Replacements in a minibinder against a Paracoccus PAS domain-containing protein

Target, a PAS domain-containing protein from Paracoccus: MKPRKRLDYKAIFLGLPVAAIIAQDRIIMDCNGAALSLFRARRRDVVLQPFSVLYPDLDEFEAAGRRMEPSLIGGVPQDDNRIMRRLDGSHFWVRVRGHAFNPAVPHEMTAWLFSEITEDRDAKKTAISLTQRERDVAALLVDKLTSKQIAIALGISPKTVDIHRGSLLKKYSAASTTELIGMLRA

Starting binder: DKEILRVLMRMLRDILPLMEKDIRERKREGDDDDSDIFESSNGFIMSKKDIKRLKKIIKEYDKNQ

Folding the sequences together gives this model.
Amino acid sequence: MKPRKRLDYKAIFLGLPVAAIIAQDRIIMDCNGAALSLFRARRRDVVLQPFSVLYPDLDEFEAAGRRMEPSLIGGVPQDDNRIMRRLDGSHFWVRVRGHAFNPAVPHEMTAWLFSEITEDRDAKKTAISLTQRERDVAALLVDKLTSKQIAIALGISPKTVDIHRGSLLKKYSAASTTELIGMLRA
Amino acid sequence: DKEILRVLMRMLRDILPLMEKDIRERKREGDDDDSDIFESSNGFIMSKKDIKRLKKIIKEYDKNQ
Repeated sequence: MKPRKRLDYKAIFLGLPVAAIIAQDRIIMDCNGAALSLFRARRRDVVLQPFSVLYPDLDEFEAAGRRMEPSLIGGVPQDDNRIMRRLDGSHFWVRVRGHAFNPAVPHEMTAWLFSEITEDRDAKKTAISLTQRERDVAALLVDKLTSKQIAIALGISPKTVDIHRGSLLKKYSAASTTELIGMLRA
Repeated sequence: DKEILRVLMRMLRDILPLMEKDIRERKREGDDDDSDIFESSNGFIMSKKDIKRLKKIIKEYDKNQ
């Protein structure tokens, strides 16, 4: 009686040229080499960490989870295009697809694929989670108001407007307000 | 696990055309589209070579099902 050779499922997962992450309760339980390369990370800095370490901030992490839940529950695969965070602090556009192994508890155990994209025109549709004040400031920046005009419109100080603009620059990884406005309109 | 890999392969088949479209769109928008050196230096972005390797992996997986 000859033993059948079994596929080495772990080796296949580790060697896939597409970034993959397995998560439990939104904790990263495993990832492959392509994922480590994509997120510029060492395995020990990712495995057993909250998935949120790969997001620009906690608000975006929670918003992305809410956006994905209908697809996870319904079992119909859908892509979500978003800005995510590499462990070196840089940000990049990524196409994300997820699967829930238990749709009744969508985040209990999940599999994720990531591929880098250069831009996503659907990013105008809130791919990055913004606070309400950040959304207010972003809308007025797109309308080309100055920080002083924004401060008057929102009833806050210009210093506070600059704080929110700094947060937007960070969340969008923009080097300037002009670049940020371009990203917001795209 | 075998179930995890089955799910990943299904998802990969679904996204493969999208990845190919991303490569084509980069070429049309004036990106450098012909350098093997450029493709290997980018590391993060799927090259045509990576797509071929992925297709081979999916095909060999399907043969063993």

All structures and binding outcomes described here were predicted computationally rather than measured.

1. M11H/M19L/E39V was predicted to be harmless but brought no gain, so the starting binder remained the current lead. Met11, in the binder's first helix, had lain across target Arg97, Gly98, His99, Trp112 and Leu113. Histidine kept Arg97 and His99 and reached Pro77, but gave up the rest. Leu19 only grazed target Val18, which methionine had rested against, and position 39 stayed off the target. A new hydrogen bond from the backbone of binder Ser41 to target Arg40 may have offset the losses.

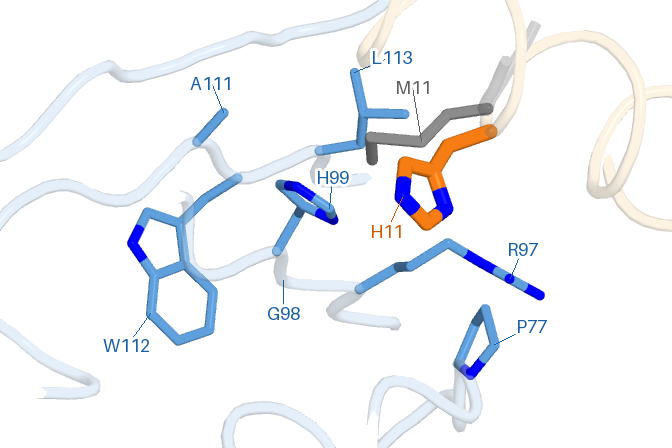
M11H near target Arg97, His99 and Leu113, with the old side chain gray, the new one orange and target residues blue. Dashes in these pictures mark polar contacts in a single prediction; the description keeps to bonds found in a majority of the models.

2. V7L/F44Q/Y61F was predicted to be harmful, and the binder could not be placed reliably. In the current lead, binder Val7 sat against target His99 and Phe101, Phe44 on the second strand against Ser37 and Leu38, and Tyr61 in the second helix against Leu7. Crowding by leucine or the loss of the ring at 44 could have been responsible.

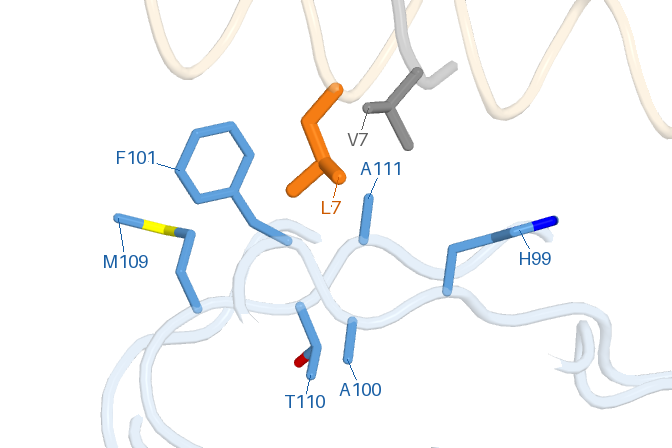
V7L beside target His99, Phe101 and Met109.

3. The prediction for D32F/D33R was harmless, with no advantage over the current lead. Both positions lay in a binder loop that made no lasting contact before or after. Binder Phe44 also left target Ser37 and Leu38, which suggested that this contact mattered little.

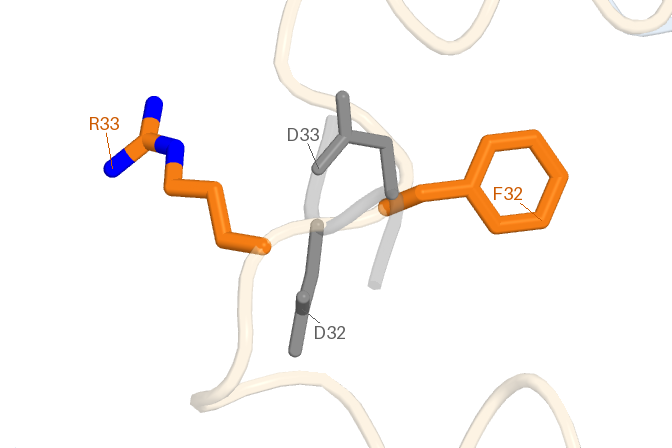
D32F/D33R, with the old binder overlaid on the new pose and no target residue near enough to show.

4. L8K/L12Q/D50N came out as very harmful in the prediction, with no dependable binding geometry. The binder's first helix had pressed Leu8 against target Phe13 and Leu113, and Leu12 against Leu16, Val18 and Leu113. Burying a charge and an amide in that hydrophobic patch probably cost more than altering binder Asp50, which only brushed target Pro17.

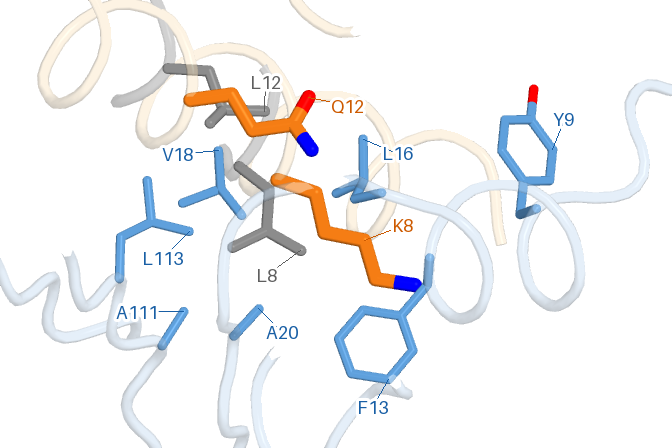
L8K/L12Q overlaid on the earlier pose, among target Phe13, Leu16, Val18 and Leu113.

5. I4F/M11F/F44L was predicted to be very harmful and gave no trustworthy complex. Binder Ile4 had fitted among target Ile22, Phe101 and Met109, while Met11 lay along the strand residues around Arg97 and Leu113. All the replacements were hydrophobic, so shape was the likelier problem: rigid rings may not have fitted where aliphatic chains did.

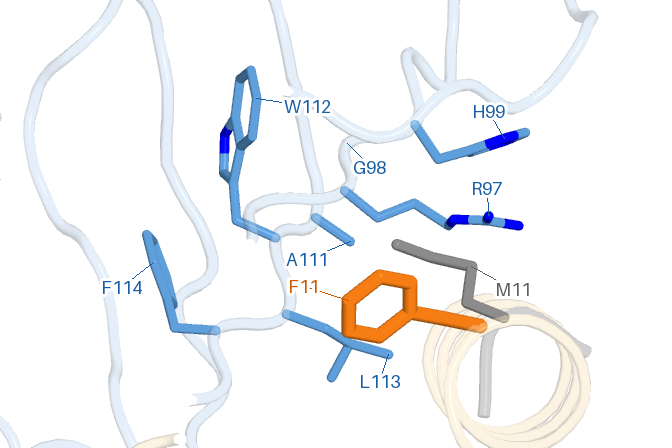
M11F overlaid on the earlier pose, against target Arg97, His99 and Leu113.

6. R10P/I15E/Y61L was also predicted to be harmful, leaving the binder's position uncertain. Binder Arg10 had hydrogen-bonded to target His99, and proline would both remove that side chain and strain the helix. Glutamate put a charge where binder Ile15 had covered target Arg97 and Leu113, and Leu61 removed the ring that met target Leu7. Any of these could have contributed.

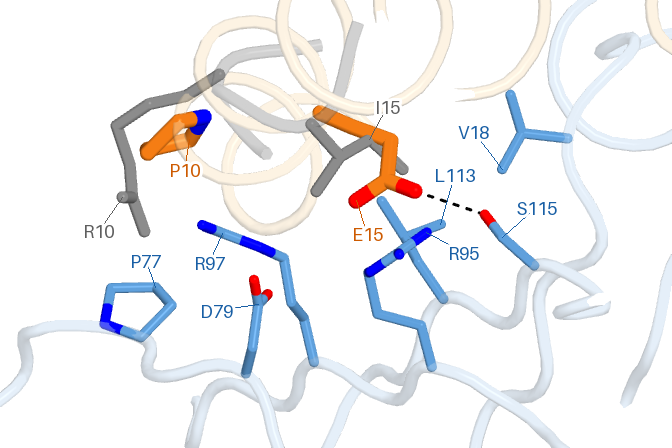
I15E/R10P, with target residues including Arg95, Arg97 and Leu113.

7. For D14N/R53P, the predicted effect was harmful, and no reliable arrangement emerged. Neutral asparagine could not keep the salt bridge from binder Asp14 to target Arg97. Binder Arg53 had hydrogen-bonded to the backbone of target Gly15, and proline probably disturbed the second helix as well as removing that bond.

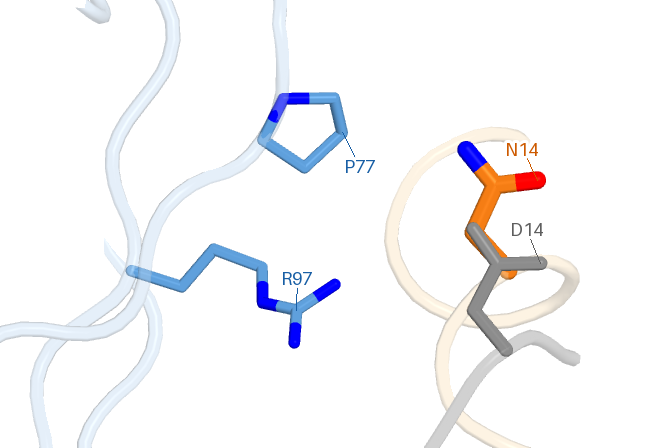
D14N near target Pro77 and Arg97.

8. L8K/L12Y/F44E was predicted to be very harmful, without a credible docked structure. As in candidate 4, lysine replaced the binder leucine facing target Phe13 and Leu113, making it a shared suspect. However, Tyr12 also brought a bulky, polar-tipped ring to target Leu16 and Val18, and Glu44 put a charge on the binder's second strand.

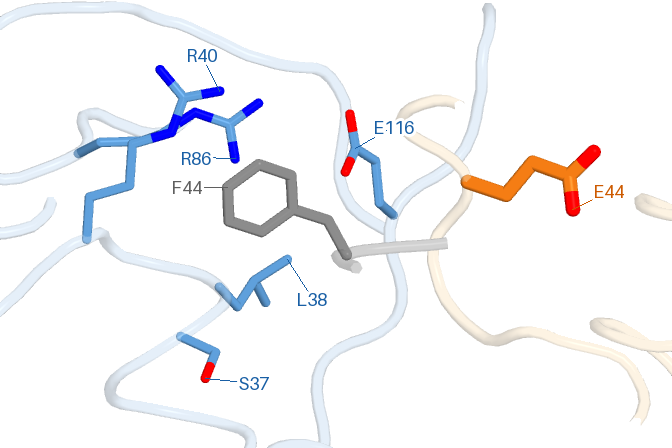
F44E overlaid on the earlier pose, near target Ser37, Leu38 and Arg40.

9. K2R/L5Y proved harmful in the prediction. Binder Arg2 rested on target Tyr9 as lysine had, while Tyr5 kept Tyr9 but traded Ile12 for Phe13. The binder shifted, bringing the backbone of its Asn42 to target Arg95 and its Phe44 to Arg95 and Ser115. Its first helix, though, lost the Asp14 bridge to target Arg97, the Ile15 contact with Leu113 and the Met19 contact with Val18. The larger ring may have levered that helix out of place.

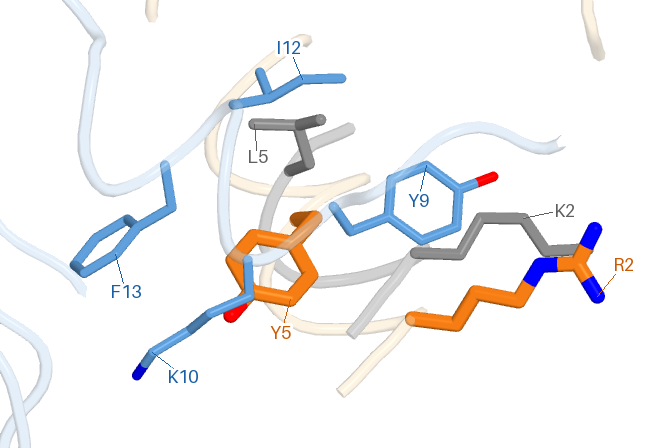
K2R/L5Y beside target Tyr9, Ile12 and Phe13.

10. D1Y/L12K/L18V was predicted to be very harmful, and the binder found no well-defined site. Binder Asp1 had only skimmed target Tyr9, and Leu18 had been just as peripheral near Asp79, Arg95 and Arg97. The likeliest cause was therefore Lys12, which aimed a charge at target Leu16, Val18 and Leu113.

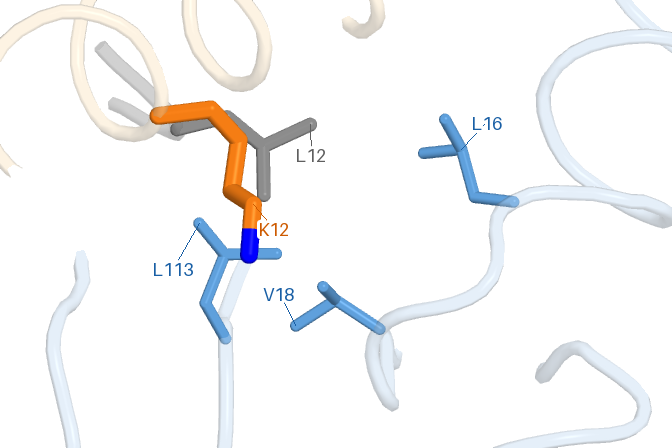
L12K facing target Leu16, Val18 and Leu113.

11. L12F/R26H/F44M was predicted to be harmful, again with uncertain placement. Phenylalanine kept binder position 12 hydrophobic but may have been too broad for the spot leucine filled. The candidate also shortened binder Arg26, which had leaned on target Thr118, and removed the ring at 44, so the cause stayed open.

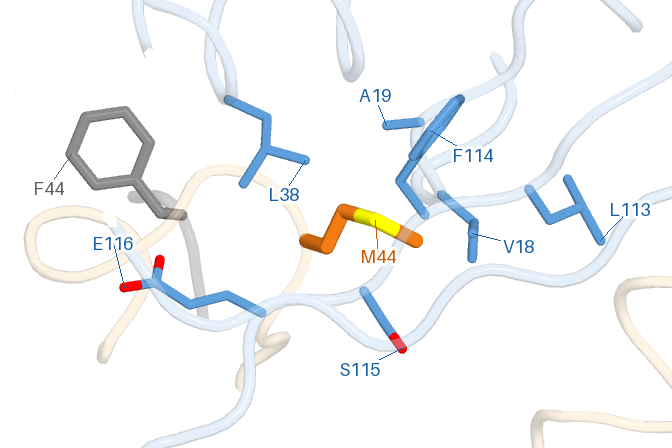
F44M overlaid on the earlier pose, near target Leu38, Ser115 and Glu116.

12. D1M/D31T/D32F was predicted to be helpful and became the current lead. Where the binder's N-terminal aspartate had hardly reached the target, methionine nestled among Tyr9, Lys10, Phe13 and Ile22, a largely nonpolar spot suited to a flexible hydrophobic chain. Loop positions 31 and 32 stayed off the target, so Met1 was the probable contributor. As the binder shifted, its Leu5 gained target Phe13, its Asp22 paired with Arg121, and its Glu29 moved away from the like-charged Glu119. Binder Ile15 and Met19 lost target Leu113 and Val18, respectively.

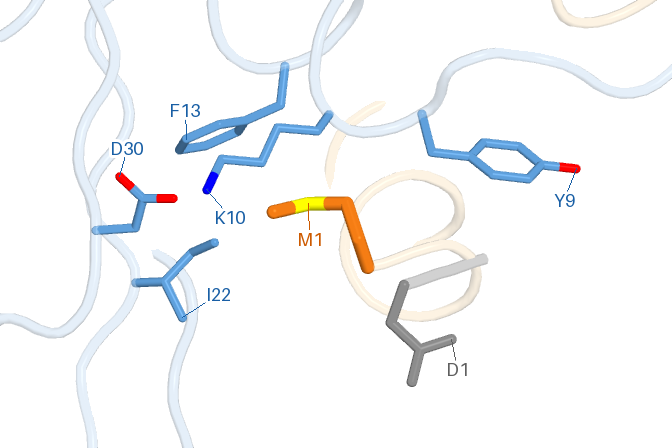
D1M among target Tyr9, Lys10, Phe13 and Ile22.

13. With K21E/D34E/N42D, the prediction was very helpful, and this candidate took over as the current lead. Asn42, in the loop before the binder's second strand, had made no persistent contact. Aspartate formed a salt bridge with target Arg97 and a backbone hydrogen bond with Arg95. Binder positions 21 and 34 remained out of contact, so an acid meeting these arginines was the most plausible explanation. The binder moved again, separating its Met11 from target Gly98 and its Asp22 from Arg121.

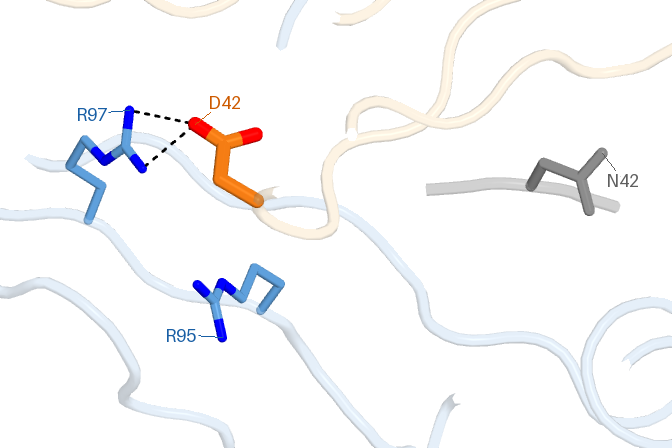
N42D with target Arg95 and Arg97, the old binder overlaid on the new pose.

14. M11H/E39V/F44Y was predicted to be very harmful. Binder Met11 had covered target Arg97, His99 and Leu113, but histidine kept only Leu113. Binder Phe44 by now lay against target Arg95, Arg97, Leu113, Phe114 and Ser115. Tyrosine hydrogen-bonded to Arg97, kept Ser115 and reached Val18, but lost Arg95, Leu113 and Phe114. Binder Val39 lost glutamate's faint touch on target Arg121, and binder Leu8 left target Ala111. M11H and E39V had been tolerated in candidate 1, which cast suspicion on the new hydroxyl, although the binder's position had changed since then.

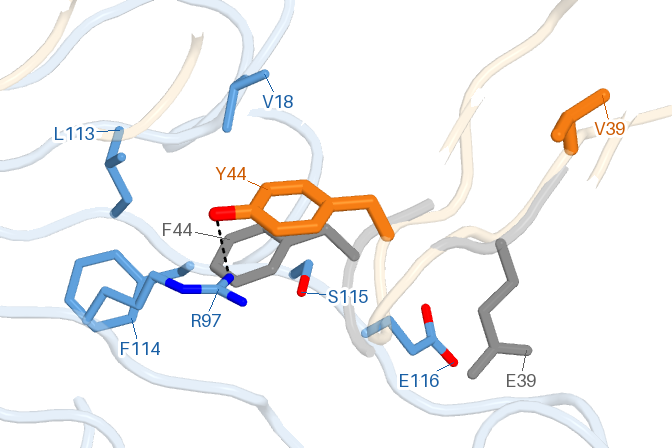
F44Y/E39V near target Val18, Arg97 and Ser115, the old binder overlaid on the new pose.

15. D14E/K48L was predicted to be helpful and was kept. In the current lead, binder Asp14 had drifted almost out of reach of target Arg97. Glutamate restored the salt bridge, presumably because it is a methylene longer. Position 48, in the binder's second helix, touched nothing consistently either way. Binder Leu8 also gained target Ala20, and binder Ile45 settled against target Glu116.

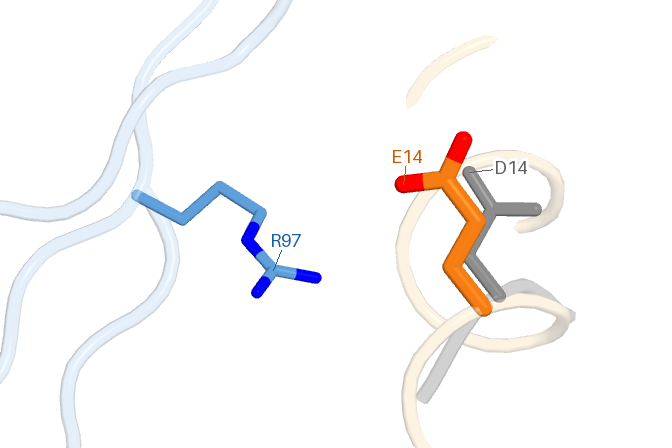
D14E beside target Arg97.

The best design was candidate 15, which carried D1M/D14E/K21E/D31T/D32F/D34E/N42D/K48L. It was predicted to bind far better than the starting binder, through a confidently modelled interface.

Final binder: MKEILRVLMRMLREILPLMEEDIRERKREGTFDESDIFESSDGFIMSLKDIKRLKKIIKEYDKNQ

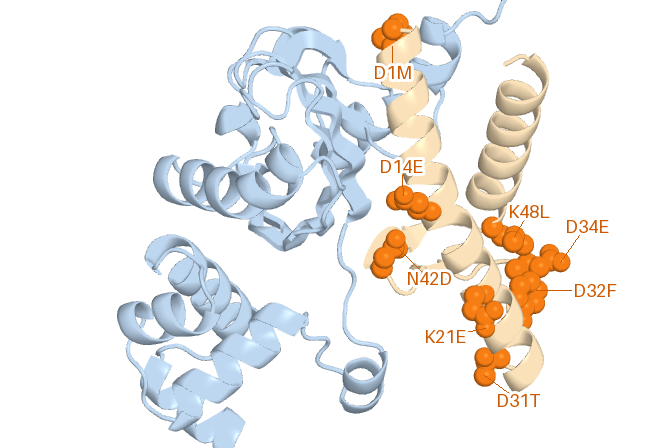
The final complex, with the target pale blue, the binder pale orange and side chains that differ from the start as orange spheres.

The predictions favored a first helix with an aliphatic face: binder Ile4, Leu5, Val7, Leu8, Met11 and Leu12 covering the target surface around Tyr9, Phe13, Leu16, Val18, Ile22, Phe101 and Leu113. Methionine at binder position 1 extended that face. Target Arg97 favored acidic partners, glutamate at binder position 14 and aspartate at 42, with binder Phe44 lying alongside it. The best design also kept hydrogen bonds from binder Arg10 to target His99 and from binder Arg53 to the backbone of target Gly15.

The predictions argued against charged, polar or bulky residues at binder positions 8 and 12, rings at 4 and 5, prolines within the helices and, in the final arrangement, tyrosine at 44. Every candidate combined replacements, so these preferences for individual positions remained inferences.